# Mutating a nanobody against a macro domain-containing protein

The target was a macro domain-containing protein.

Target sequence: MSRIRIEKISITDAGTDCIVNAANSELVGGSGVCGAIFNAAGWDQLQKACDAIGHCDTGSAVITPAFKLNAKYIIHAVGPVWHGGHRHEPQLLYSCYQASLKLAEENGCHSIAFPLISAGIYGYPKDQAWRKALQACNDYLEKHPDSDLDIVFAVLDPVILQMGKDELQKQMK

Starting nanobody, numbered sequentially rather than by an antibody scheme: QVQLQESGGGLVQAGGSLRLSCAASGSISSLDFMTWYRQAPGKQREWVATMFSGGLLYYASSVEGRFTLSRDNAKNTVYLQMNSLKPEDTAVYYCNLLLPEGGYWGQGTQVTVSS

A model of the two together, with the target as the first chain:
Amino acid sequence: MSRIRIEKISITDAGTDCIVNAANSELVGGSGVCGAIFNAAGWDQLQKACDAIGHCDTGSAVITPAFKLNAKYIIHAVGPVWHGGHRHEPQLLYSCYQASLKLAEENGCHSIAFPLISAGIYGYPKDQAWRKALQACNDYLEKHPDSDLDIVFAVLDPVILQMGKDELQKQMK
Amino acid sequence: QVQLQESGGGLVQAGGSLRLSCAASGSISSLDFMTWYRQAPGKQREWVATMFSGGLLYYASSVEGRFTLSRDNAKNTVYLQMNSLKPEDTAVYYCNLLLPEGGYWGQGTQVTVSS
């Protein structure tokens, strides 16, 4: 039974303790998943919370209240923009997943929902993004065997969803 | 390490008032956010109000104009003044303190508003 699930749901409906935003480093509300999260949480209050933090480096994550969003917290994870894979993008993508998982655990979360970070407008190839995302999550759970954290990937696009399910199936033992 | 204790809940008639307290004990380096949530039986947890470190206040639309946040820094305590209470305000109220080093939750205080 995998502690990692991939579900066809909007991330704003995941119902997990933490919801991960695919954030930019300036922590400004945007489009796509980021826009959906800001709208659901309340744009003004979430933006003000992000402004109070100010900045988050690529490969890192920060945490805010969830406001109107049905979660305890929003974790804002900053993945890399894809420039061909030779500017440390795989390491940065891995790092932002690890930072997010650590923040969720440290803040008493028992479940976390991710988008496929960097695979939208940031251009990270989706198959490689899935492999790195699942690698980061599996590595975290292996290194923290006492963790009770449940991990959900919330994906609406049916092609991206199936790619992820196929990759997860390959990694099941 | 911080511990939070909510108090001030109870039974009140509709239209009445209560003041909830969220008292923090232990070392507090700085406050990023202090948030009140509530949860009624069988319902999802609902955001009520947040106080930012700089004093900026936000309220859920369902409580705006009726609920007021304030704080007493000398006592490390945030207050939620609840006026014009309605039966739909019945819930367990939780405070959450989000600091740079992590978040803390209280155990909750019951508010019951009878019609």

All structures and outcomes here were predicted rather than measured, and real binding may differ.

## Trial 1. Position 32

The variant with aspartate 32 to glutamine, in the binder's CDR1 loop, was predicted to bind the target better. The mutation removed a negative charge, but neither side chain made a lasting contact with the target, so the contacts did not explain the gain. This variant became the template, the design on which further mutations were made.

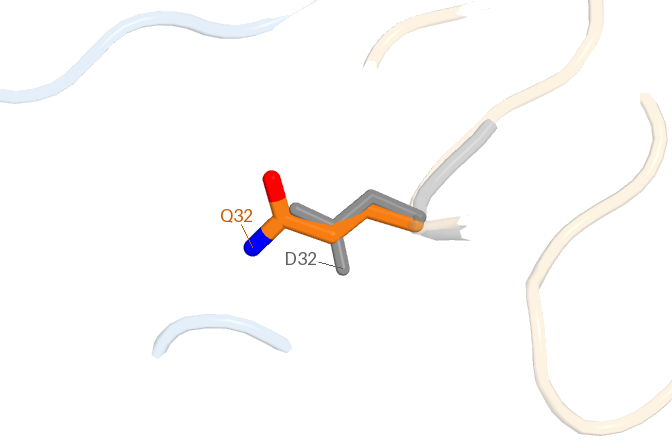
Aspartate 32 to glutamine, with the old side chain gray and the new one orange; target residues, blue in close-ups, are too distant to appear here. The close-ups each come from a single predicted structure, whose polar contacts are dashed; the discussion ignores those that don't recur across predictions.

## Trial 2. Positions 56, 58 and 103

The computed verdict on leucine 56 to valine, tyrosine 58 to glutamine and glycine 103 to histidine was greatly reduced binding. In the template's CDR2, Leu56 and Tyr58 lay against target Lys48, and Tyr58 also met target Gln45 and hydrogen-bonded to target Asp44. In CDR3, the Gly103 backbone bonded to target Asn107. The variant could not be placed reliably on the target, and no single mutation could be blamed. The template was kept.

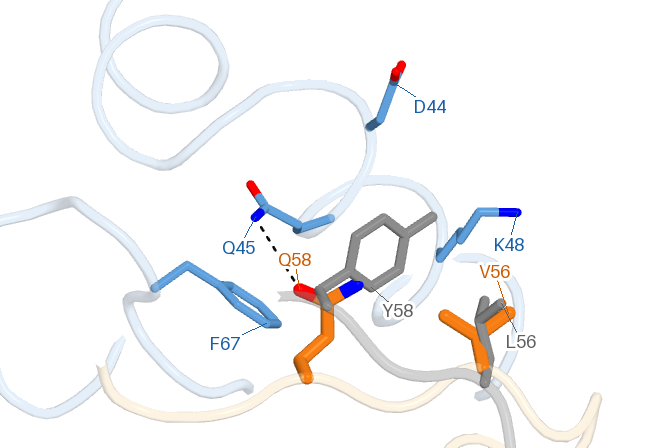
Tyrosine 58 to glutamine and leucine 56 to valine, with target Asp44, Gln45, Lys48 and Phe67.

## Trial 3. Positions 52 and 58

The binder bearing phenylalanine 52 to asparagine and tyrosine 58 to phenylalanine was expected to engage the target far less tightly than the template. In CDR2, Phe52 had covered target Lys48, Ala49 and Phe67, whereas the small, polar asparagine only grazed target Ala52. Binder Phe58 still packed against the target but lacked the hydroxyl that had bonded to target Asp44. Either loss could have mattered, and neither mutation was retained.

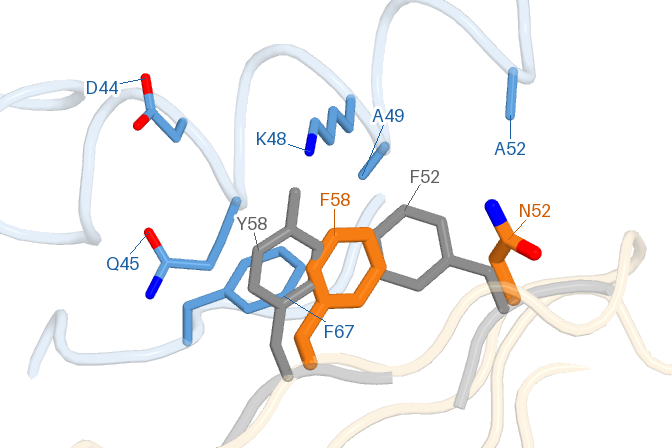
Tyrosine 58 to phenylalanine and phenylalanine 52 to asparagine, with target Asp44, Gln45, Lys48, Ala49, Ala52 and Phe67.

## Trial 4. Positions 98 and 103

For leucine 98 to phenylalanine and glycine 103 to tyrosine, the model indicated severely impaired binding. In CDR3, Leu98 had rested on target Thr64, Pro65 and Tyr73, while Gly103 bonded to target Asn107. No dependable binding arrangement emerged, possibly because one or both new rings crowded this surface. Both mutations were discarded.

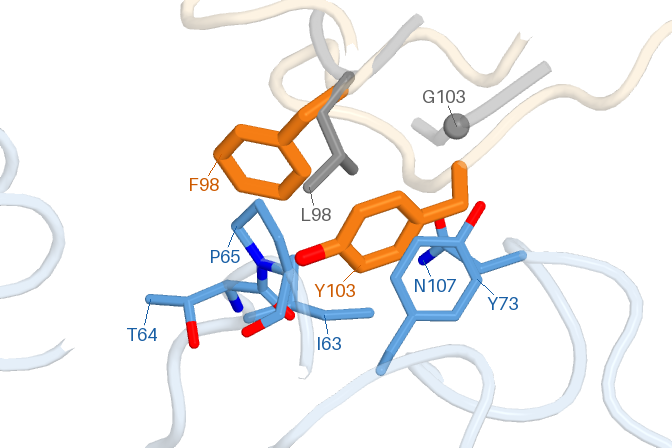
Leucine 98 to phenylalanine and glycine 103 to tyrosine, overlaid on the template's pose, with target Thr64, Pro65, Tyr73 and Asn107.

## Trial 5. Position 52

The phenylalanine 52 to tryptophan variant was predicted to bind far worse. The larger ring kept target Ala49 and reached target Ala52, but gave up target Lys48 and Phe67. Aromatic character alone was apparently insufficient, perhaps because the indole was too bulky to settle against this target helix as phenylalanine had. The template stood.

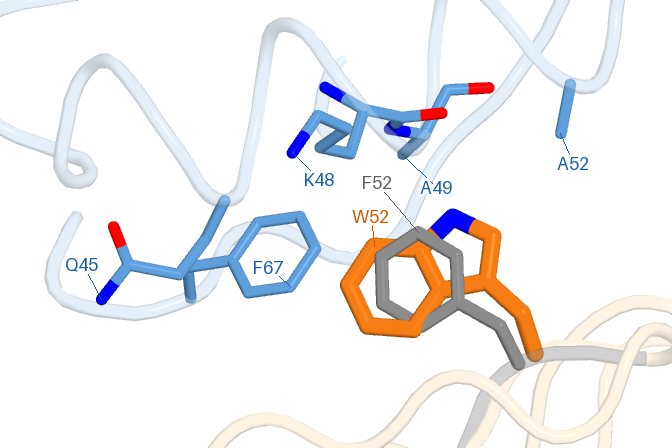
Phenylalanine 52 to tryptophan, with target Lys48, Ala49, Ala52 and Phe67.

## Trial 6. Positions 33, 98 and 103

The modelled verdict on phenylalanine 33 to leucine, leucine 98 to phenylalanine and glycine 103 to asparagine was reduced binding. The whole binder sat differently. In CDR1, Phe33 had spanned target Ala49 and Pro65, whereas leucine met target Pro65, Lys72 and Tyr73. Binder Phe98 lay on target Tyr73 and Gly108, and binder Asn103 made no bond to target Asn107. The altered shapes probably fitted the original arrangement poorly, and none was kept.

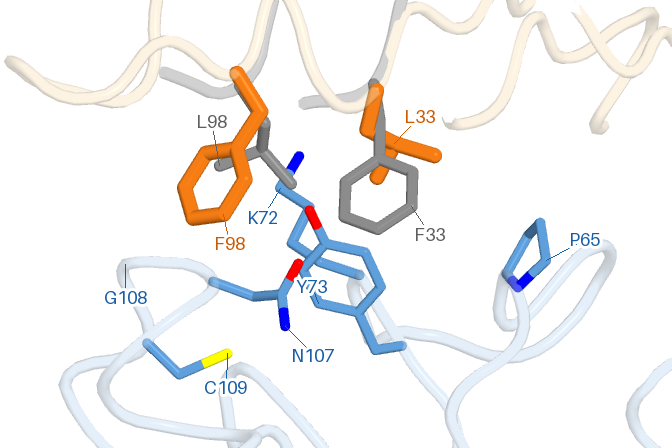
Leucine 98 to phenylalanine and phenylalanine 33 to leucine, with the template overlaid on the new pose, beside target Pro65, Lys72, Tyr73 and Gly108.

## Trial 7. Position 58

The binder bearing tyrosine 58 to phenylalanine was expected to engage the target about as tightly as the template. The ring still lay against target Asp44, Gln45 and Lys48, and binder Trp47 gained contact with target Gln45. The lost hydrogen bond therefore seemed dispensable, which pointed to binder Asn52 as the likelier problem in trial 3. The template was unchanged.

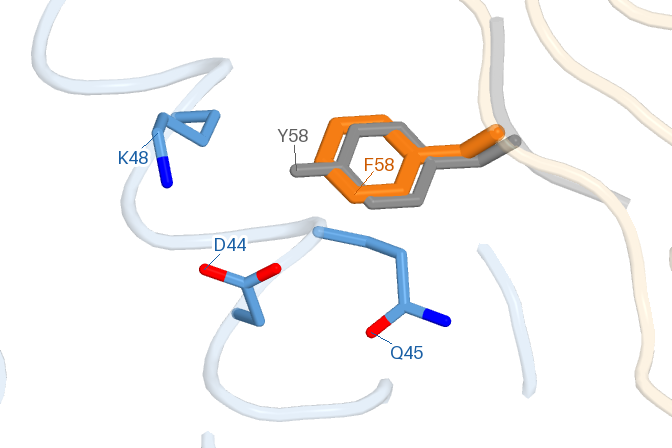
Tyrosine 58 to phenylalanine, with target Asp44, Gln45 and Lys48.

## Trial 8. Position 98

For leucine 98 to valine, the model indicated impaired binding. The shorter side chain retained target Tyr73 but no longer reached target Thr64 or Pro65. Other contacts shifted too: binder Phe33 traded target Ala49 for Thr64 and Tyr73, and binder Phe52 and Leu56 left target Lys48. Leucine's size and shape seemed to help seat the binder, and it was retained.

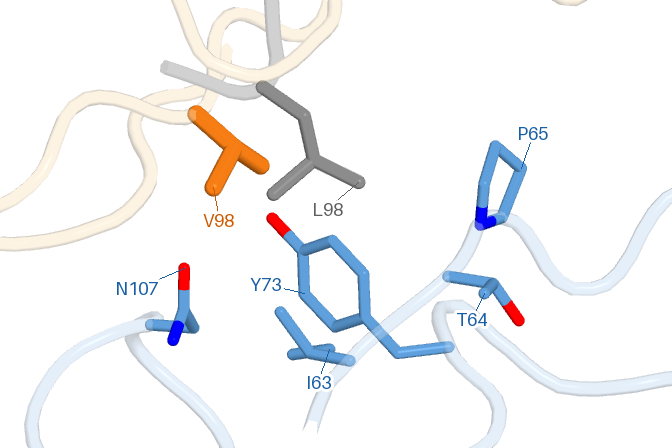
Leucine 98 to valine, with target Ile63, Thr64, Pro65 and Tyr73.

## Trial 9. Positions 58 and 102

The variant with tyrosine 58 to leucine and glycine 102 to arginine was predicted to bind far better. Binder Leu58 kept target Gln45 and Lys48 but lost Asp44, while binder Phe52 exchanged target Phe67 for Ala52. In CDR3, Arg102 only brushed target Glu106 and Asn107. Leucine may have suited the hydrocarbon portions of its partners, and arginine may have been attracted to the glutamate, but the contacts did not clearly explain so large a gain. Both mutations entered the template.

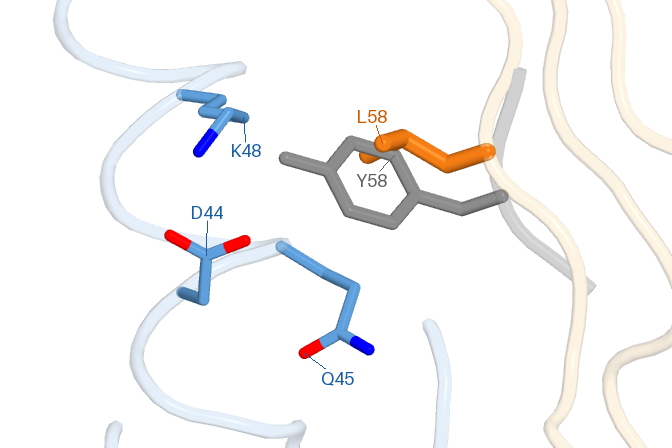
Tyrosine 58 to leucine, with target Asp44, Gln45 and Lys48.

## Trial 10. Positions 56 and 101

The computed verdict on leucine 56 to glycine and glutamate 101 to glycine was reduced binding. Without a side chain, binder position 56 lost its hold on target Lys48. In CDR3, Glu101 had skimmed target Glu106, and its replacement formed a backbone hydrogen bond to target Asn107. Lost packing or added loop flexibility may have outweighed that bond. The pair was set aside.

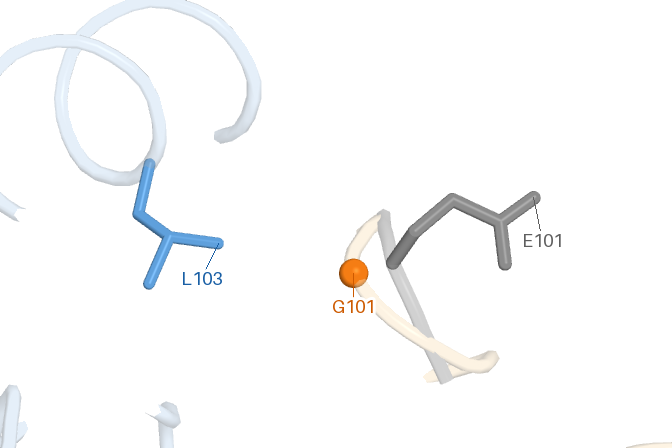
Glutamate 101 to glycine, with target Leu103.

## Trial 11. Positions 29, 52 and 101

The binder bearing serine 29 to alanine, phenylalanine 52 to isoleucine and glutamate 101 to glycine was expected to engage the target more tightly than the template. Position 29, in CDR1, made no persistent contact in either form. Binder Ile52 preserved nonpolar packing against target Lys48 and Ala49. Binder Gly101 again bonded to target Asn107, now with binder Leu56 intact, and may have relieved repulsion from target Glu106. The contributions could not be separated, and all three mutations joined the template.

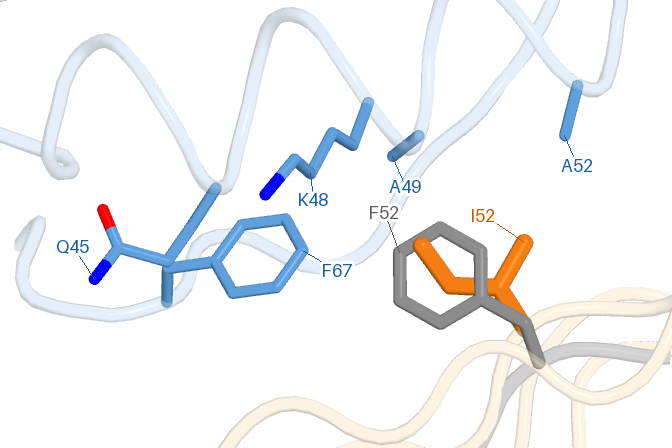
Phenylalanine 52 to isoleucine, with target Lys48, Ala49, Ala52 and Phe67.

## Trial 12. Positions 33, 98 and 102

For phenylalanine 33 to valine, leucine 98 to phenylalanine and arginine 102 to leucine, the model indicated severely impaired binding. Binder Phe33 had covered target Ala49, Ile53, Thr64 and Pro65, sharing the last two with binder Leu98. The variant had no well-defined placement. Reshaping this hydrophobic cluster was a plausible cause, although the charge near target Glu106 was also lost. The template remained.

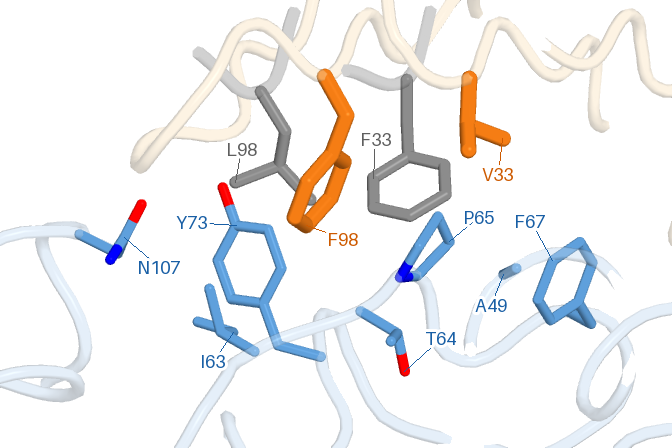
Leucine 98 to phenylalanine and phenylalanine 33 to valine, with target Ala49, Thr64, Pro65 and Tyr73.

## Trial 13. Positions 33 and 53

The variant with phenylalanine 33 to valine and serine 53 to aspartate was predicted to bind far worse. Of the ring's four partners, valine reached only target Pro65. In CDR2, Asp53 lost serine's glancing contact with target Ala52. Valine was probably too small to bridge the target's helix and loop, though the added charge could also have contributed. Neither mutation was kept.

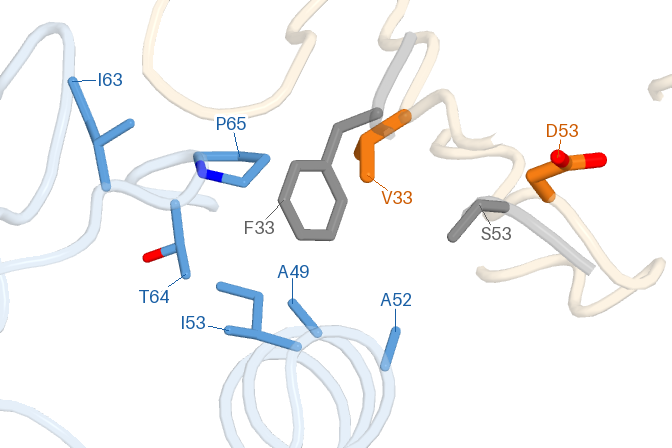
Phenylalanine 33 to valine and serine 53 to aspartate, with target Ala49, Ala52, Ile53, Thr64 and Pro65.

## Trial 14. Position 52

The modelled verdict on isoleucine 52 to aspartate was reduced binding. Aspartate gave up target Lys48 and Ala49 and, like asparagine earlier, merely grazed target Ala52. No salt bridge to the lysine appeared, suggesting that this site favored nonpolar packing over a complementary charge. Isoleucine stayed.

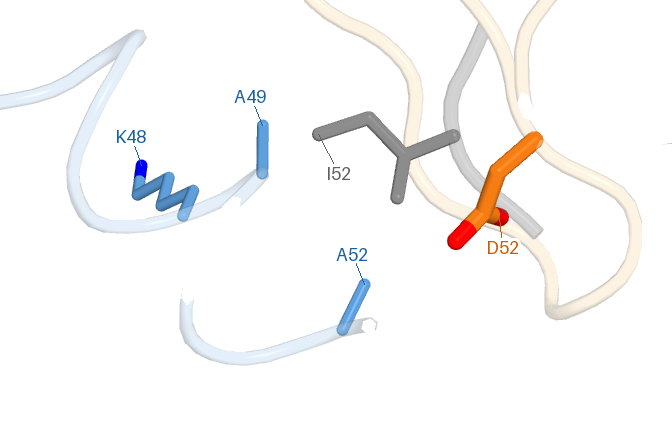
Isoleucine 52 to aspartate, with target Lys48, Ala49 and Ala52.

## Trial 15. Positions 35 and 56

The binder bearing threonine 35 to alanine and leucine 56 to phenylalanine was expected to engage the target far less tightly than the template. In CDR1, alanine lost threonine's faint contact with target Pro65, while binder Phe56 met target Lys48 as leucine had. These small differences did not explain the large drop. Both mutations were discarded.

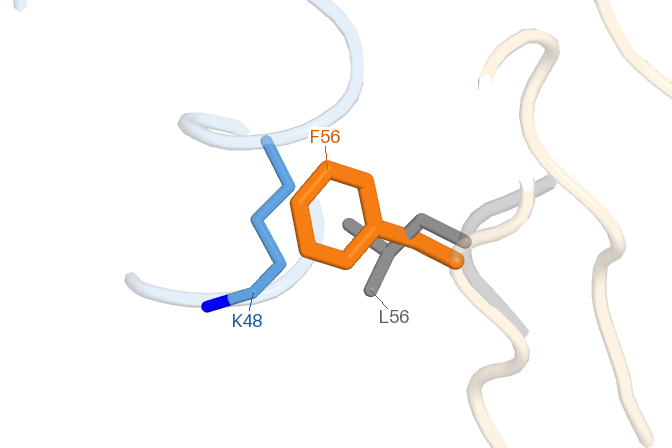
Leucine 56 to phenylalanine, with target Lys48.

## Trial 16. Positions 96 and 102

For asparagine 96 to aspartate and arginine 102 to glutamate, the model indicated impaired binding. In CDR3, Asp96 kept the hydrogen bond to target Tyr73, and Glu102 still brushed target Glu106. However, binder Gly101 lost its bond to target Asn107, and binder Trp105 its packing against target Tyr73. Repulsion between the glutamates, or the cost of burying aspartate's charge, may have been responsible. The template was kept.

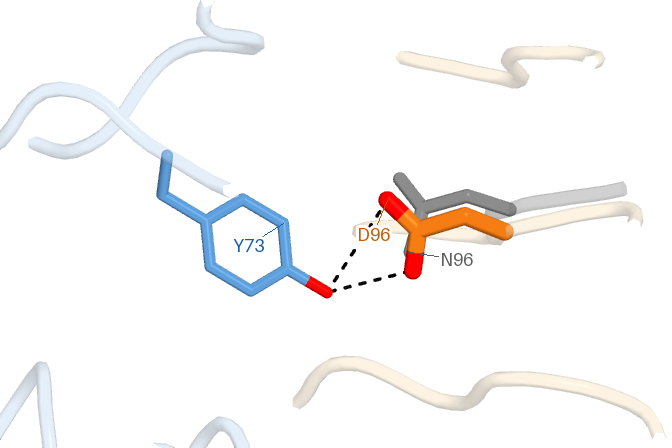
Asparagine 96 to aspartate, with target Tyr73.

## Trial 17. Position 53

The serine 53 to valine variant was predicted to bind about as well as the template. Both side chains made only marginal contact with target Ala52, so the more hydrophobic valine presumably had little surface to bury. Serine was retained.

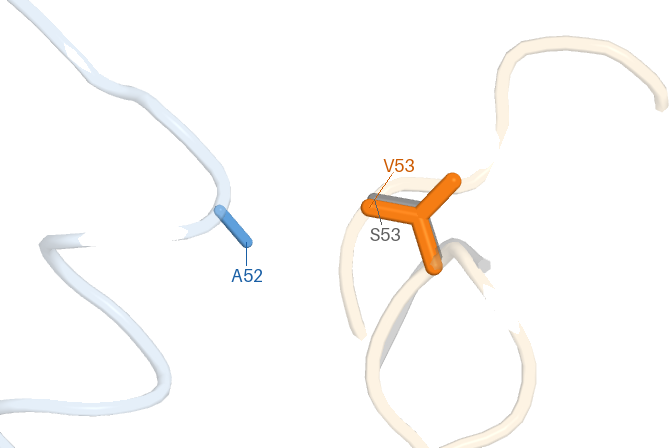
Serine 53 to valine, with target Ala52.

## Trial 18. Positions 101 and 102

The computed verdict on glycine 101 to glutamine and arginine 102 to lysine was essentially unchanged binding. Binder Gln101 kept the backbone bond to target Asn107, added a hydrogen bond to the backbone of target Ala61 and leaned on target Leu103. Binder Lys102 preserved the positive charge but no longer reached target Glu106. The extra contacts brought no evident net benefit, and the template stood.

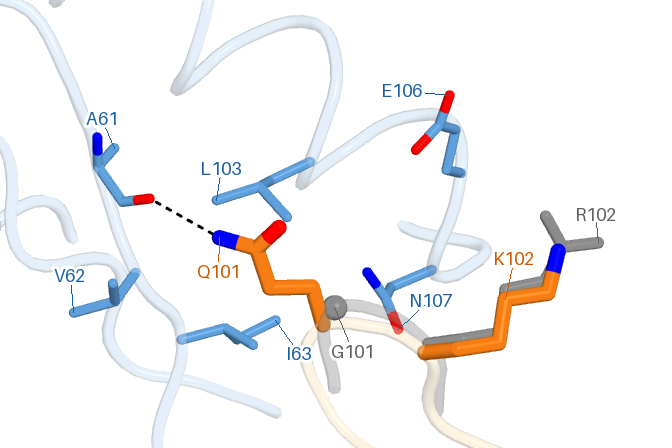
Glycine 101 to glutamine and arginine 102 to lysine, with target Ala61, Leu103, Glu106 and Asn107.

## The final design and what the target favors

The best design was the template from trial 11, predicted to bind far better than the starting nanobody. Its new residues were Ala29, Gln32, Ile52, Leu58, Gly101 and Arg102.

Final sequence: QVQLQESGGGLVQAGGSLRLSCAASGSIASLQFMTWYRQAPGKQREWVATMISGGLLLYASSVEGRFTLSRDNAKNTVYLQMNSLKPEDTAVYYCNLLLPGRGYWGQGTQVTVSS

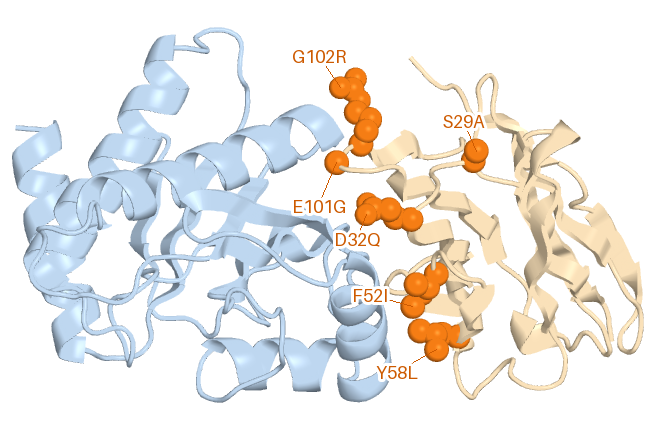
The final complex, with the target pale blue, the binder pale orange and side chains that differ from the start as orange spheres.

The predictions favored a closely fitted hydrophobic center around target Pro65, with a phenylalanine ring at binder position 33 and leucine at 98. Along the target helix bearing Gln45, Lys48 and Ala49, they favored medium-sized nonpolar binder residues: isoleucine or phenylalanine at 52, and leucine at 56 and 58.

Around this center, binder Trp47 and Thr50 covered target Phe67, binder Arg45 lay against target Lys72, and binder Asn96 and Trp105 hydrogen-bonded to target Tyr73, although of these binder residues only Asn96 was varied. The backbones of binder Gly101 and Gly103 held target Asn107. Near target Glu106, the best designs had an uncharged residue at binder position 101 and a positive one at 102, though neither was tested alone.

The predictions argued against tryptophan or small polar residues at binder position 52, and against valine at 98. On the weaker evidence of combined mutations, they also discouraged shrinking the binder's Phe33, putting a ring at 98, replacing Leu56 or Gly103, and adding negative charge to CDR3.